# Reshaping an antibody Fv interface on a CdiI immunity protein domain-containing protein

The target is a CdiI immunity protein domain-containing protein from unclassified *Achromobacter*.

Target sequence: MDIDPDSELEQFLGAYFHEDYDLFGDTIEEIALCYKRVTSPDRIKQVCVEMDAFVAKYGAEAEVVFARHWGSFDPKLWGHSVASFFDELKRVLNR

Starting antibody Fv, heavy-chain then light-chain variable domain, each numbered sequentially: VH: EVQLVESGGGLVQPGGSLRLSCAASEITFGIYFMRWVRQAPGKGLEWVSDILHERFKFYADSVKGRFSISRDNSKNTMYLQMSDLRAEDTAVYYCARDTEDGAFIIDVWGQGTTVTVSS VL: DIQMTQSPASLSASVGDRVTISCQASQDIDDYLNWYQHKPGRAPKLLIFDADTLHTGVPSRFSGSGSGTHFTLTISSLQPEDIATYYCLQLYSDPFTFGGGTKVEIK

Structure prediction before any mutation:
């Protein structure tokens, strides 16, 4: 399944959660805060909506689809499923 | 102290092209946006474009498809490639940057470079 | 796009006067609003960010207030060096948009 290259989710994950993610921090929280600090409130709302839509759309296939599109970052190495990773991201972005 | 210096302004005919540069005394990759803001003669300030890095760029609708923002961190320089220039693009162009003190504080500005689009 | 309406477009006041400039947003922008001072031939200067926070080095006679859709910039005692055009800027939604500006002059 193709992810819209212009989506907020692609912009967020593609820019912050790729092989150079350690430029932004050592934890998911630190990396997400770097994005939050430079992102308008409307775009934060939109990326959270898109995370929910992704999990709802792909269900059991979410891990495979995530790996296809953002496979240079593996949430399992951080102790997360895709769903729990997105829950952590949303928690940081909304606080 | 971060300083921004714009260059590359000048007189150009409608339909022409021009590249603006913004040299920064230092750049921190991927942390803060660099931004272009313009002021047409007798008008207020207008946001033009932002760049964080090559995958994170934004444009005002009035310039989308005609202007291209880019950044060369090895030279501490941001660029604005302007194409298909129109009379309404005549303005002083400022570059600006967020500071590390917080998002959207946008307190570091250059002195501006003037672009005049005239036949 | 969020439209930012400033009023008045211009004003003239005496040294020492209290001056109030208002800015109205076309939708709720919480406190994502900055105020800038712009003098001819100079770079814009940040005065206030987050609607009410005074930027470092800005004189305390400047203050900001408001949230949601209505915001004000106040100069408690106008000084000769405050002659400038003042702009609000919303940073809630792309594209970020400025108000039309308020030109402040001394009588």
């Amino acid at each position: 399944m193709d992810i819209d290259p212009d989506s907020e989710l692609e912009q967020f994950l593609g820019a912050y959660f790729h092989e150079d993610y350690d430029l932004f921090g050592d934890t998911i929280e630190e990396i997400a805060l770097c994005y939050k600090r430079v992102t308008s409130p409307d775009r934060i709302k939109q990326v959270c909506v898109e995370m929910d839509a992704f999990v709802a759309k792909y269900g059991a296939e979410a891990e495979v689809v995530f790996a296809r599109h953002w496979g240079s970052f593996d949430p399992k190495l951080w102790g997360h499923s895709v769903a729990s990773f997105f829950d952590e991201l949303k928690r940081v972005l909304n606080r | 102290e971060v300083q921004l210096v714009e260059s590359g302004g000048g007189l150009v005919q409608p339909g022409g092209s021009l590249r603006l540069s913004c040299a920064a005394s230092e750049i921190t990759f991927g942390i803060y946006f660099m931004r272009w803001v313009r002021q047409a003669p007798g008008k207020g300030l207008e946001w033009v474009s932002d760049i964080l890095h090559e995958r994170f760029k934004f444009y005002a609708d009035s310039v989308k498809g005609r202007f291209s923002i880019s950044r060369d961190n090895s030279k501490n320089t941001m660029y604005l490639q302007m194409s298909d220039l129109r009379a309404e693009d005549t303005a002083v162009y400022y570059c600006a940057r967020d500071t590390e003190d917080g998002a959207f504080i946008i307190d570091v500005w250059g002195q501006g470079t003037t672009v005049t689009v005239s036949s | 796009d969020i439209q930012m309406t400033q009023s008045p477009a211009s004003l003239s006041a005496s040294v020492g006067d209290r001056v109030t400039i208002s800015c109205q947003a076309s939708q709720d922008i919480d406190d994502y609003l900055n105020w800038y001072q712009h003098k001819p031939g100079r770079a814009p200067k940040l005065l206030i960010f987050d609607a009410d926070t005074l930027h470092t080095g800005v004189p305390s006679r400047f203050s900001g207030s408001g949230s949601g859709t209505h915001f004000t910039l106040t100069i408690s005692s106008l000084q000769p060096e405050d002659i400038a055009t003042y702009y609000c800027l919303q940073l809630y939604s792309d594209p970020f948009t400025f108000g039309g500006g308020t030109k402040v002059e001394i009588k």

Every structure and binding effect described here was computed; none was measured.

## Heavy-chain CDR-H2 and light-chain CDR-L3

The first mutant combined heavy-chain F56Y with light-chain Y92L. In the parent sequence, F56 lay against target Q11 and Y35, while Y92 packed on P41 and D42, shared a backbone-to-backbone hydrogen bond with D42 and hydrogen-bonded to K45. Predicted binding was weaker, and the parent sequence stayed in place. The mutant's modelled placement was too uncertain to compare contacts. Loss of the aromatic ring at light-chain 92 may have contributed, though the pair was not separated.

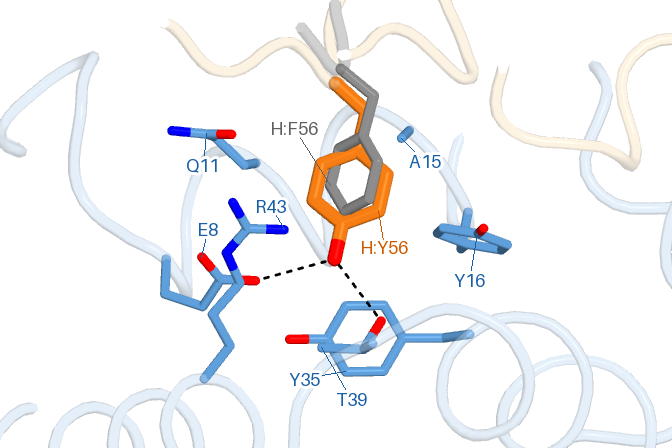
Heavy-chain F56Y, with the old side chain in gray, the new one in orange and target residues including Q11, Y35 and R43 in blue. Only one of the repeated predictions is pictured each time, with dashes for its possible hydrogen bonds; the description keeps to bonds found in a majority of the models.

Next came heavy-chain F58D with light-chain Y92I. F58 had packed on target R43, and Y92 had the contacts just described. Again the mutant had weaker predicted binding and was set aside, without a reliable model of its new contacts. Isoleucine, like leucine, lacks an aromatic ring, which may have mattered; the share owed to F58D is unknown.

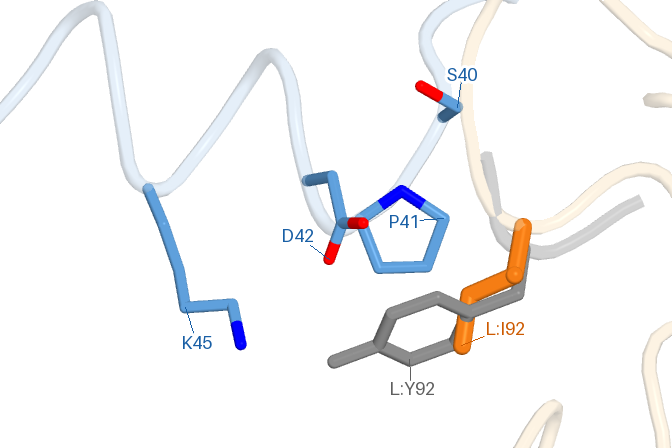
Light-chain Y92I, shown with target residues S40, P41, D42 and K45.

The third mutant carried heavy-chain H53N and light-chain L91T. H53 had packed on target A15, and L91 made only slight contact with S40 and P41. Predicted binding was stronger, so both substitutions entered the parent sequence. Yet N53 showed no steady contact, and T91 only grazed P41. Heavy-chain R55 also lost its packing on G14 and its hydrogen bond to that residue's backbone, and F58 left R43. These contacts do not explain the gain.

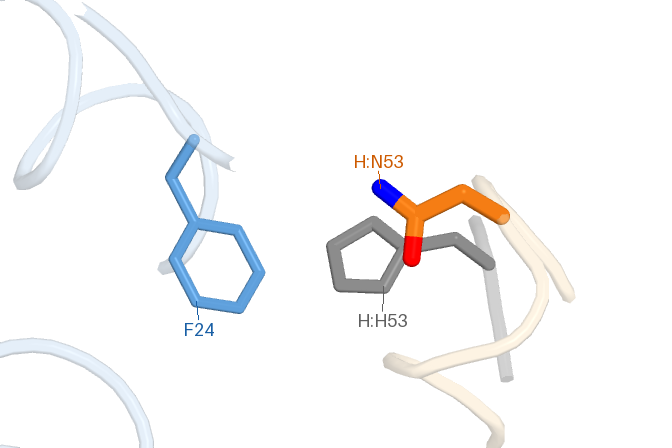
Heavy-chain H53N, with the old binder laid onto the new pose and target residue F24 drawn.

## Heavy-chain CDR-H1 and CDR-H2, light-chain CDR-L1

Heavy-chain F56G was then paired with light-chain D30F. In the updated parent sequence, F56 packed on target Y16 and V38, and D30 formed a salt bridge with K45. Predicted binding became much weaker, and neither substitution was kept. No dependable pose showed what replaced the old contacts. Glycine has no side chain to cover Y16 and V38, a plausible part of the loss, but D30F changed at the same time.

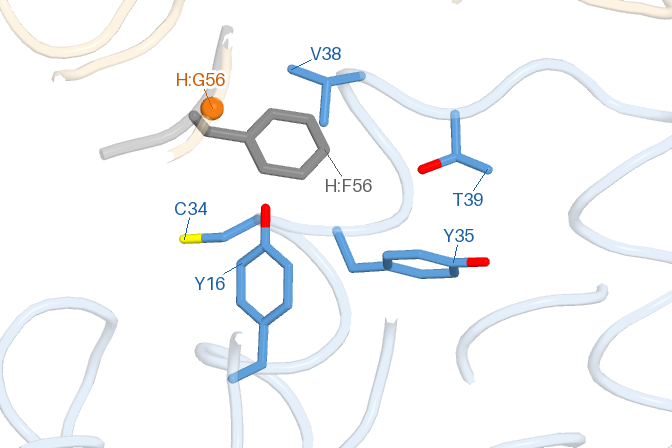
Heavy-chain F56G laid onto the earlier design's pose, with target residues including Y16, Y35 and V38.

Another mutant joined heavy-chain I31F to light-chain Y32E. I31 had no steady target contact, whereas Y32 packed on P41. The result was much weaker predicted binding, leaving the parent sequence unchanged. The new contacts could not be modelled reliably. Exchanging an aromatic ring for a charged side chain beside P41 may have hurt, but I31F cannot be excluded as a cause.

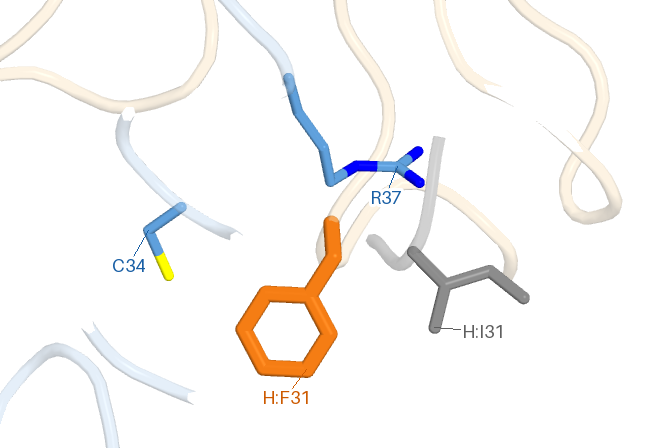
Heavy-chain I31F laid onto the earlier design's pose, with target residues C34 and R37.

Heavy-chain F33Y and F56W were tested together. F33 had packed on target V38, and F56 on Y16 and V38. This mutant had stronger predicted binding and became the parent sequence. Y33 kept its packing and added a side-chain hydrogen bond to the V38 backbone. W56 packed on Y35, V38 and R43. Tryptophan's larger aromatic surface probably helped, although the two substitutions' contributions were not separated here.

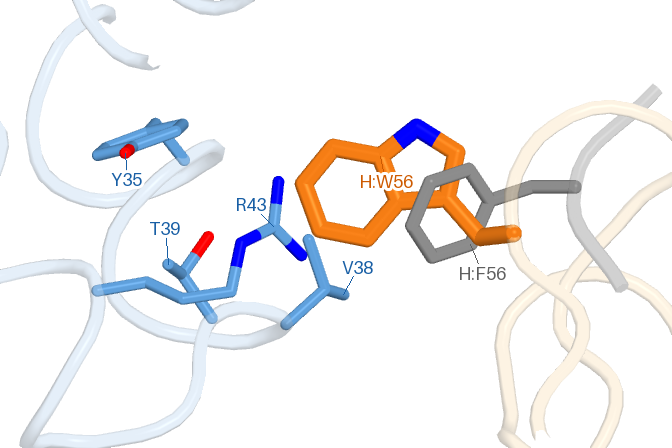
Heavy-chain F56W, with the old binder laid onto the new pose and target residues Y35, V38, T39 and R43.

## Heavy-chain CDR-H3 and CDR-H1, light-chain CDR-L3

Heavy-chain F104L was combined with light-chain F96W. F104 packed on target T39 and S40; F96 had no steady contact in this parent sequence. Predicted binding was much weaker, and both residues reverted. With no trustworthy pose for the mutant, the contacts could not show which substitution was responsible.

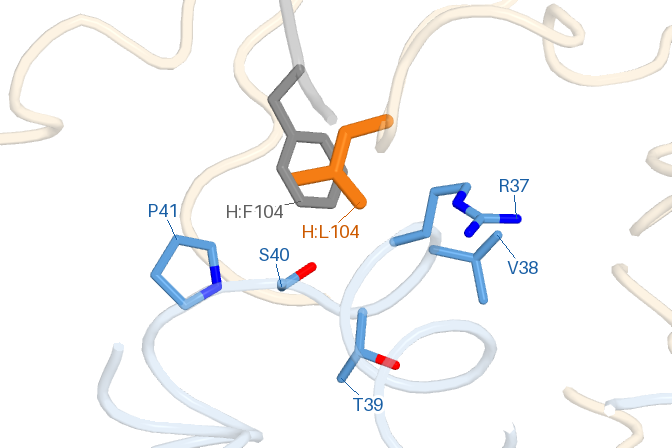
Heavy-chain F104L, with target residues including V38, T39 and S40.

Heavy-chain Y33F was made alone, removing only a hydroxyl group from a residue that packed on target V38 and hydrogen-bonded to its backbone. The mutant showed much weaker predicted binding, so Y33 remained. F33 still packed on V38, and heavy-chain F104 gained contact there, but the hydrogen bond was gone. On the light chain, D30 lost its salt bridge with K45, and Y92 its packing on K45. The missing hydroxyl is the likely origin of the loss in this background.

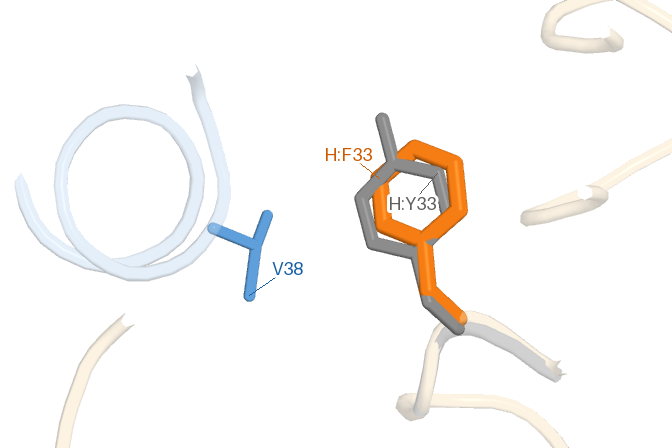
Heavy-chain Y33F, with the old binder laid onto the new pose and target residue V38.

Heavy-chain Y33N and light-chain S93N followed as a pair. Y33 had the V38 contacts just described, while S93 packed on and hydrogen-bonded to target D42. Predicted binding was again much weaker, and the parent sequence was retained. The new side chains had no reliable modelled placement. Asparagine offers little nonpolar surface for V38, a possible reason, but the S93N contribution is unresolved.

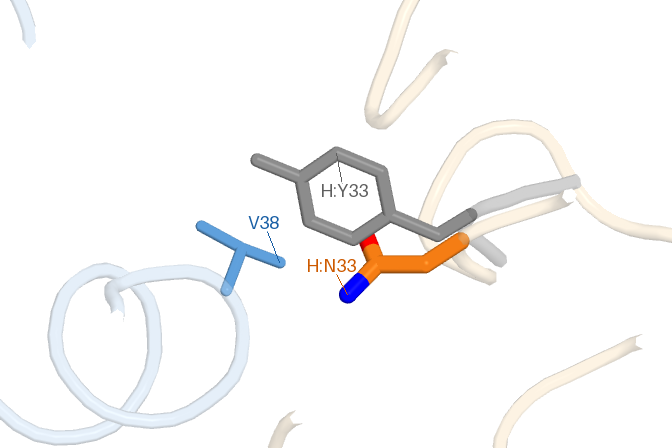
Heavy-chain Y33N laid onto the earlier design's pose, with target residue V38.

## Heavy-chain CDR-H3 and CDR-H2, light-chain CDR-L3

Heavy-chain A103E and F104L were introduced together. A103 had packed on target R37, and F104 on T39 and S40. Predicted binding was stronger, and the pair was carried forward. E103 packed on K36 and R37 and formed a salt bridge with K36; L104 packed on V38 and T39 and made a backbone-to-backbone hydrogen bond with R37. Elsewhere, heavy-chain R35 gained a side-chain hydrogen bond to the V38 backbone, and L52 moved from V38 to Y16 and F24. Y33 lost its hydrogen bond, and light-chain D30 its salt bridge. Glutamate's negative charge suits this basic patch, a likely benefit, but the substitutions were not tested apart.

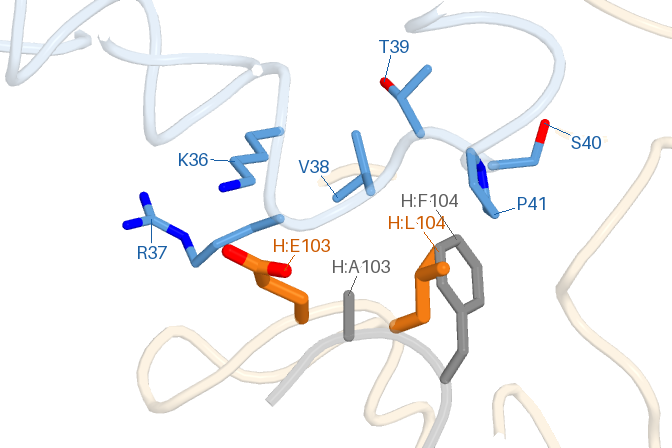
Heavy-chain A103E and F104L, with target residues including K36, R37, V38 and T39.

Heavy-chain L52F was joined with light-chain S93G. L52 packed on target Y16 and F24; S93 packed on D42 and hydrogen-bonded to it. Predicted binding proved much weaker, and the parent sequence stood. F52 kept both of L52's contacts, whereas G93 only skimmed S40 and D42. Heavy-chain R35 lost its hydrogen bond to V38, despite a new salt bridge between light-chain D94 and R43. Glycine's lack of a hydroxyl may have cost the D42 interaction, but L52F may also have contributed.

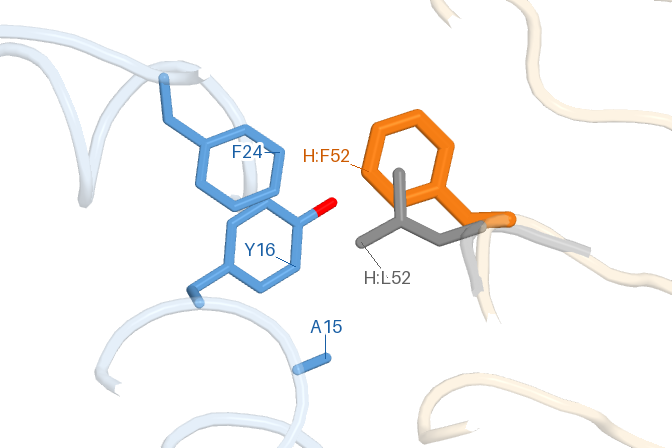
Heavy-chain L52F, with target residues A15, Y16 and F24.

## Heavy-chain CDR-H1 and CDR-H3, light-chain CDR-L3

Heavy-chain Y33L was a single substitution at a residue that still packed on target V38 but no longer hydrogen-bonded to it. The mutant had stronger predicted binding and became the new parent sequence. L33 preserved the V38 packing. With the hydrogen bond already absent, a purely nonpolar side chain may have suited valine better than tyrosine did.

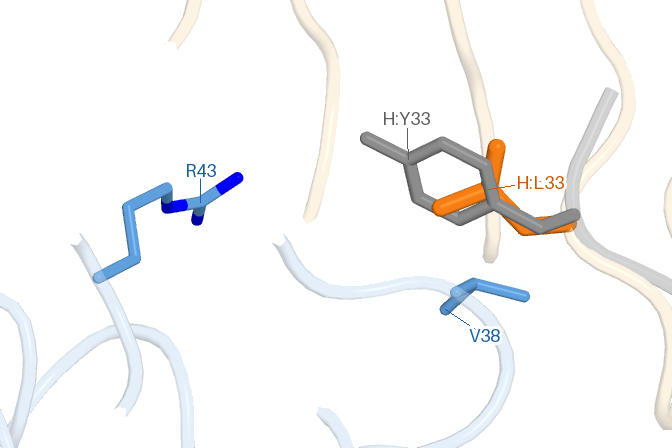
Heavy-chain Y33L, with target residues V38 and R43.

Light-chain Y92W was also tested alone. Y92 packed on target P41 and D42 and shared a backbone-to-backbone hydrogen bond with D42. Predicted binding was essentially unchanged, so tyrosine was retained. W92 kept the P41 packing and the hydrogen bond, but not the packing on D42. The preserved aromatic character may explain why the exchange was tolerated.

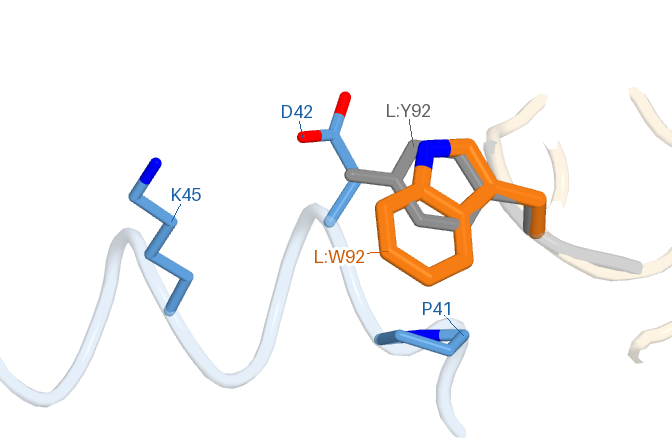
Light-chain Y92W, with target residues P41, D42 and K45.

Y92W returned alongside heavy-chain G102L. G102 made only a glancing contact with target R37, and Y92 had the contacts above. This mutant's predicted binding was weaker, and neither substitution was adopted. L102 gained no real contact with R37, W92 behaved as before, and heavy-chain L104 added packing on S40. Heavy-chain R35, however, lost its hydrogen bond to V38. Because Y92W alone was neutral, the extra bulk of G102L is the likelier cause, unless the pair interacted.

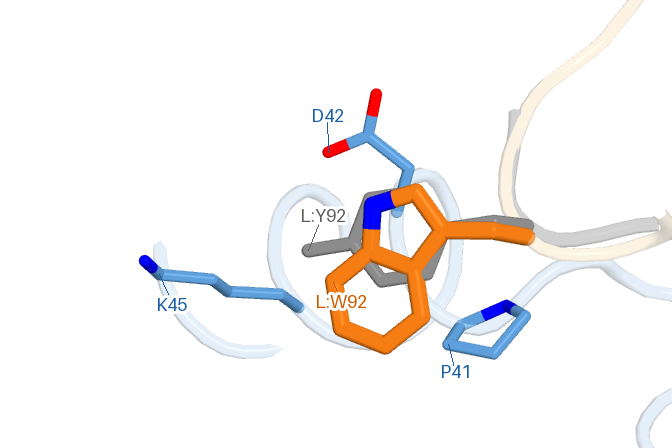
Light-chain Y92W from the mutant also carrying heavy-chain G102L, with target residues P41, D42 and K45.

## Heavy-chain CDR-H1, CDR-H2 and CDR-H3

Heavy-chain R35F and D101E formed the next mutant. R35's side chain hydrogen-bonded to the target V38 backbone; D101 had no steady contact. Predicted binding was weaker, and the parent sequence was kept. Neither new residue held a steady contact. Heavy-chain I31 gained a backbone hydrogen bond to R37, and D98 a salt bridge with R37, while W56 lost Q11. Phenylalanine cannot replace arginine's polar interaction, a probable factor, though D101E was also present.

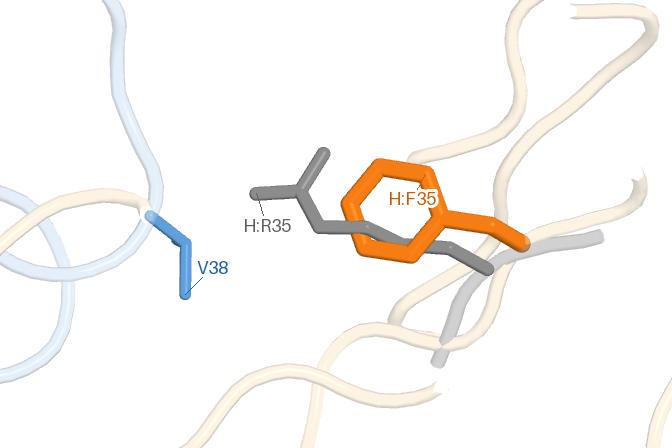
Heavy-chain R35F, with target residue V38.

Heavy-chain R35Y changed the same arginine without a partner. Predicted binding was much weaker, and R35 stayed. Y35 made no steady contact, so the V38 hydrogen bond disappeared. Heavy-chain I31 also left L23 and F24, and L52 left Y16; new contacts from R55 to Q11 and H18 did not compensate. The likely reason is that tyrosine did not replace arginine's polar contact.

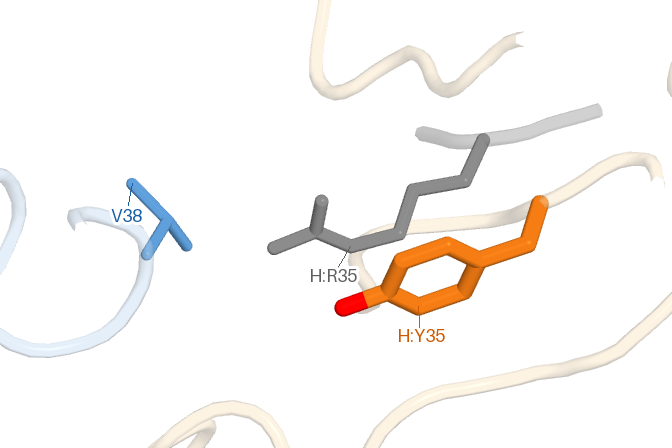
Heavy-chain R35Y, with target residue V38.

Heavy-chain L52P altered a leucine that packed on target A15, Y16 and F24. Predicted binding was much weaker, so L52 was retained. P52 packed on V38 instead. Heavy-chain I31 lost L23 and F24, and R35 lost its hydrogen bond to V38, while L104 gained S40. Proline's smaller, rigid side chain probably could not replace leucine's nonpolar coverage.

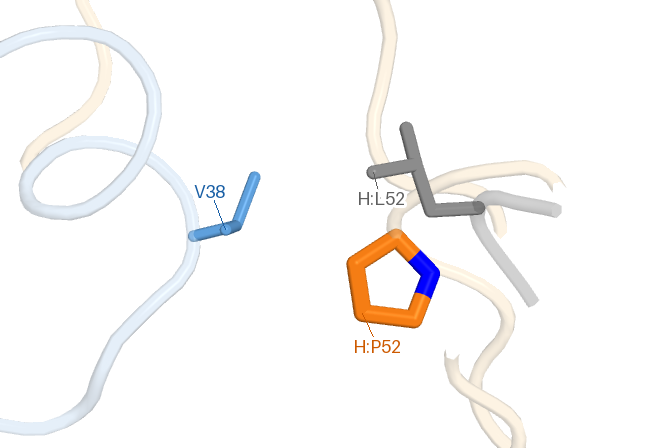
Heavy-chain L52P, with the old binder laid onto the new pose and target residue V38.

## The resulting interface

The overall best was the Y33L mutant, which also carried heavy-chain H53N, F56W, A103E and F104L and light-chain L91T. Its predicted binding was far stronger than the starting antibody's.

Final antibody Fv: VH: EVQLVESGGGLVQPGGSLRLSCAASEITFGIYLMRWVRQAPGKGLEWVSDILNERWKFYADSVKGRFSISRDNSKNTMYLQMSDLRAEDTAVYYCARDTEDGELIIDVWGQGTTVTVSS VL: DIQMTQSPASLSASVGDRVTISCQASQDIDDYLNWYQHKPGRAPKLLIFDADTLHTGVPSRFSGSGSGTHFTLTISSLQPEDIATYYCLQTYSDPFTFGGGTKVEIK

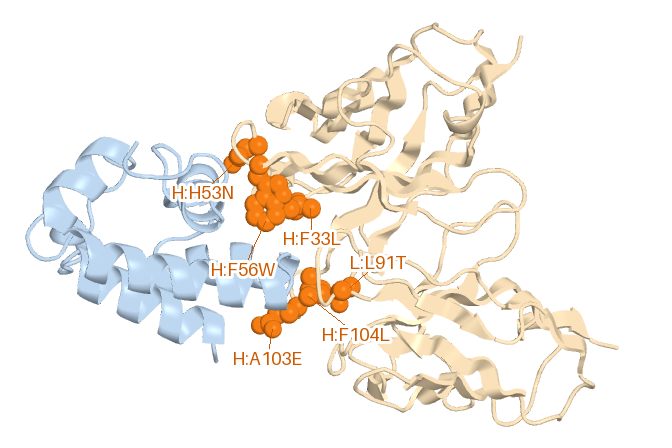
The whole final complex, with the target in pale blue, the binder in pale orange and side chains differing from the start as orange spheres.

## What this target wants from a binder

The predictions favor nonpolar heavy-chain side chains over the target's Y16, F24 and V38. Leucine served well at 52, where proline alone was costly. Leucine also suited 33 in the final background, but the best residue there depended on its surroundings: earlier, removing tyrosine's hydroxyl was harmful. At 56, broad tryptophan is favored, with the doubt that it arrived alongside F33Y.

Arginine at heavy-chain 35 deserves protection for its hydrogen bond to the V38 backbone; neither aromatic replacement restored it. Glutamate at 103 matches basic K36, and leucine at 104 packs on V38 and T39, but their benefit was seen only together. N53 eventually hydrogen-bonded to the A15 backbone, though its separate value is unknown.

On the light chain, an aromatic residue at 92 is favored against P41, and serine at 93 for D42, the latter judged only from paired substitutions. D94 complements R43 by charge. The predictions advise against giving up these polar partners, or adding bulk at heavy-chain G102, without a compensating contact.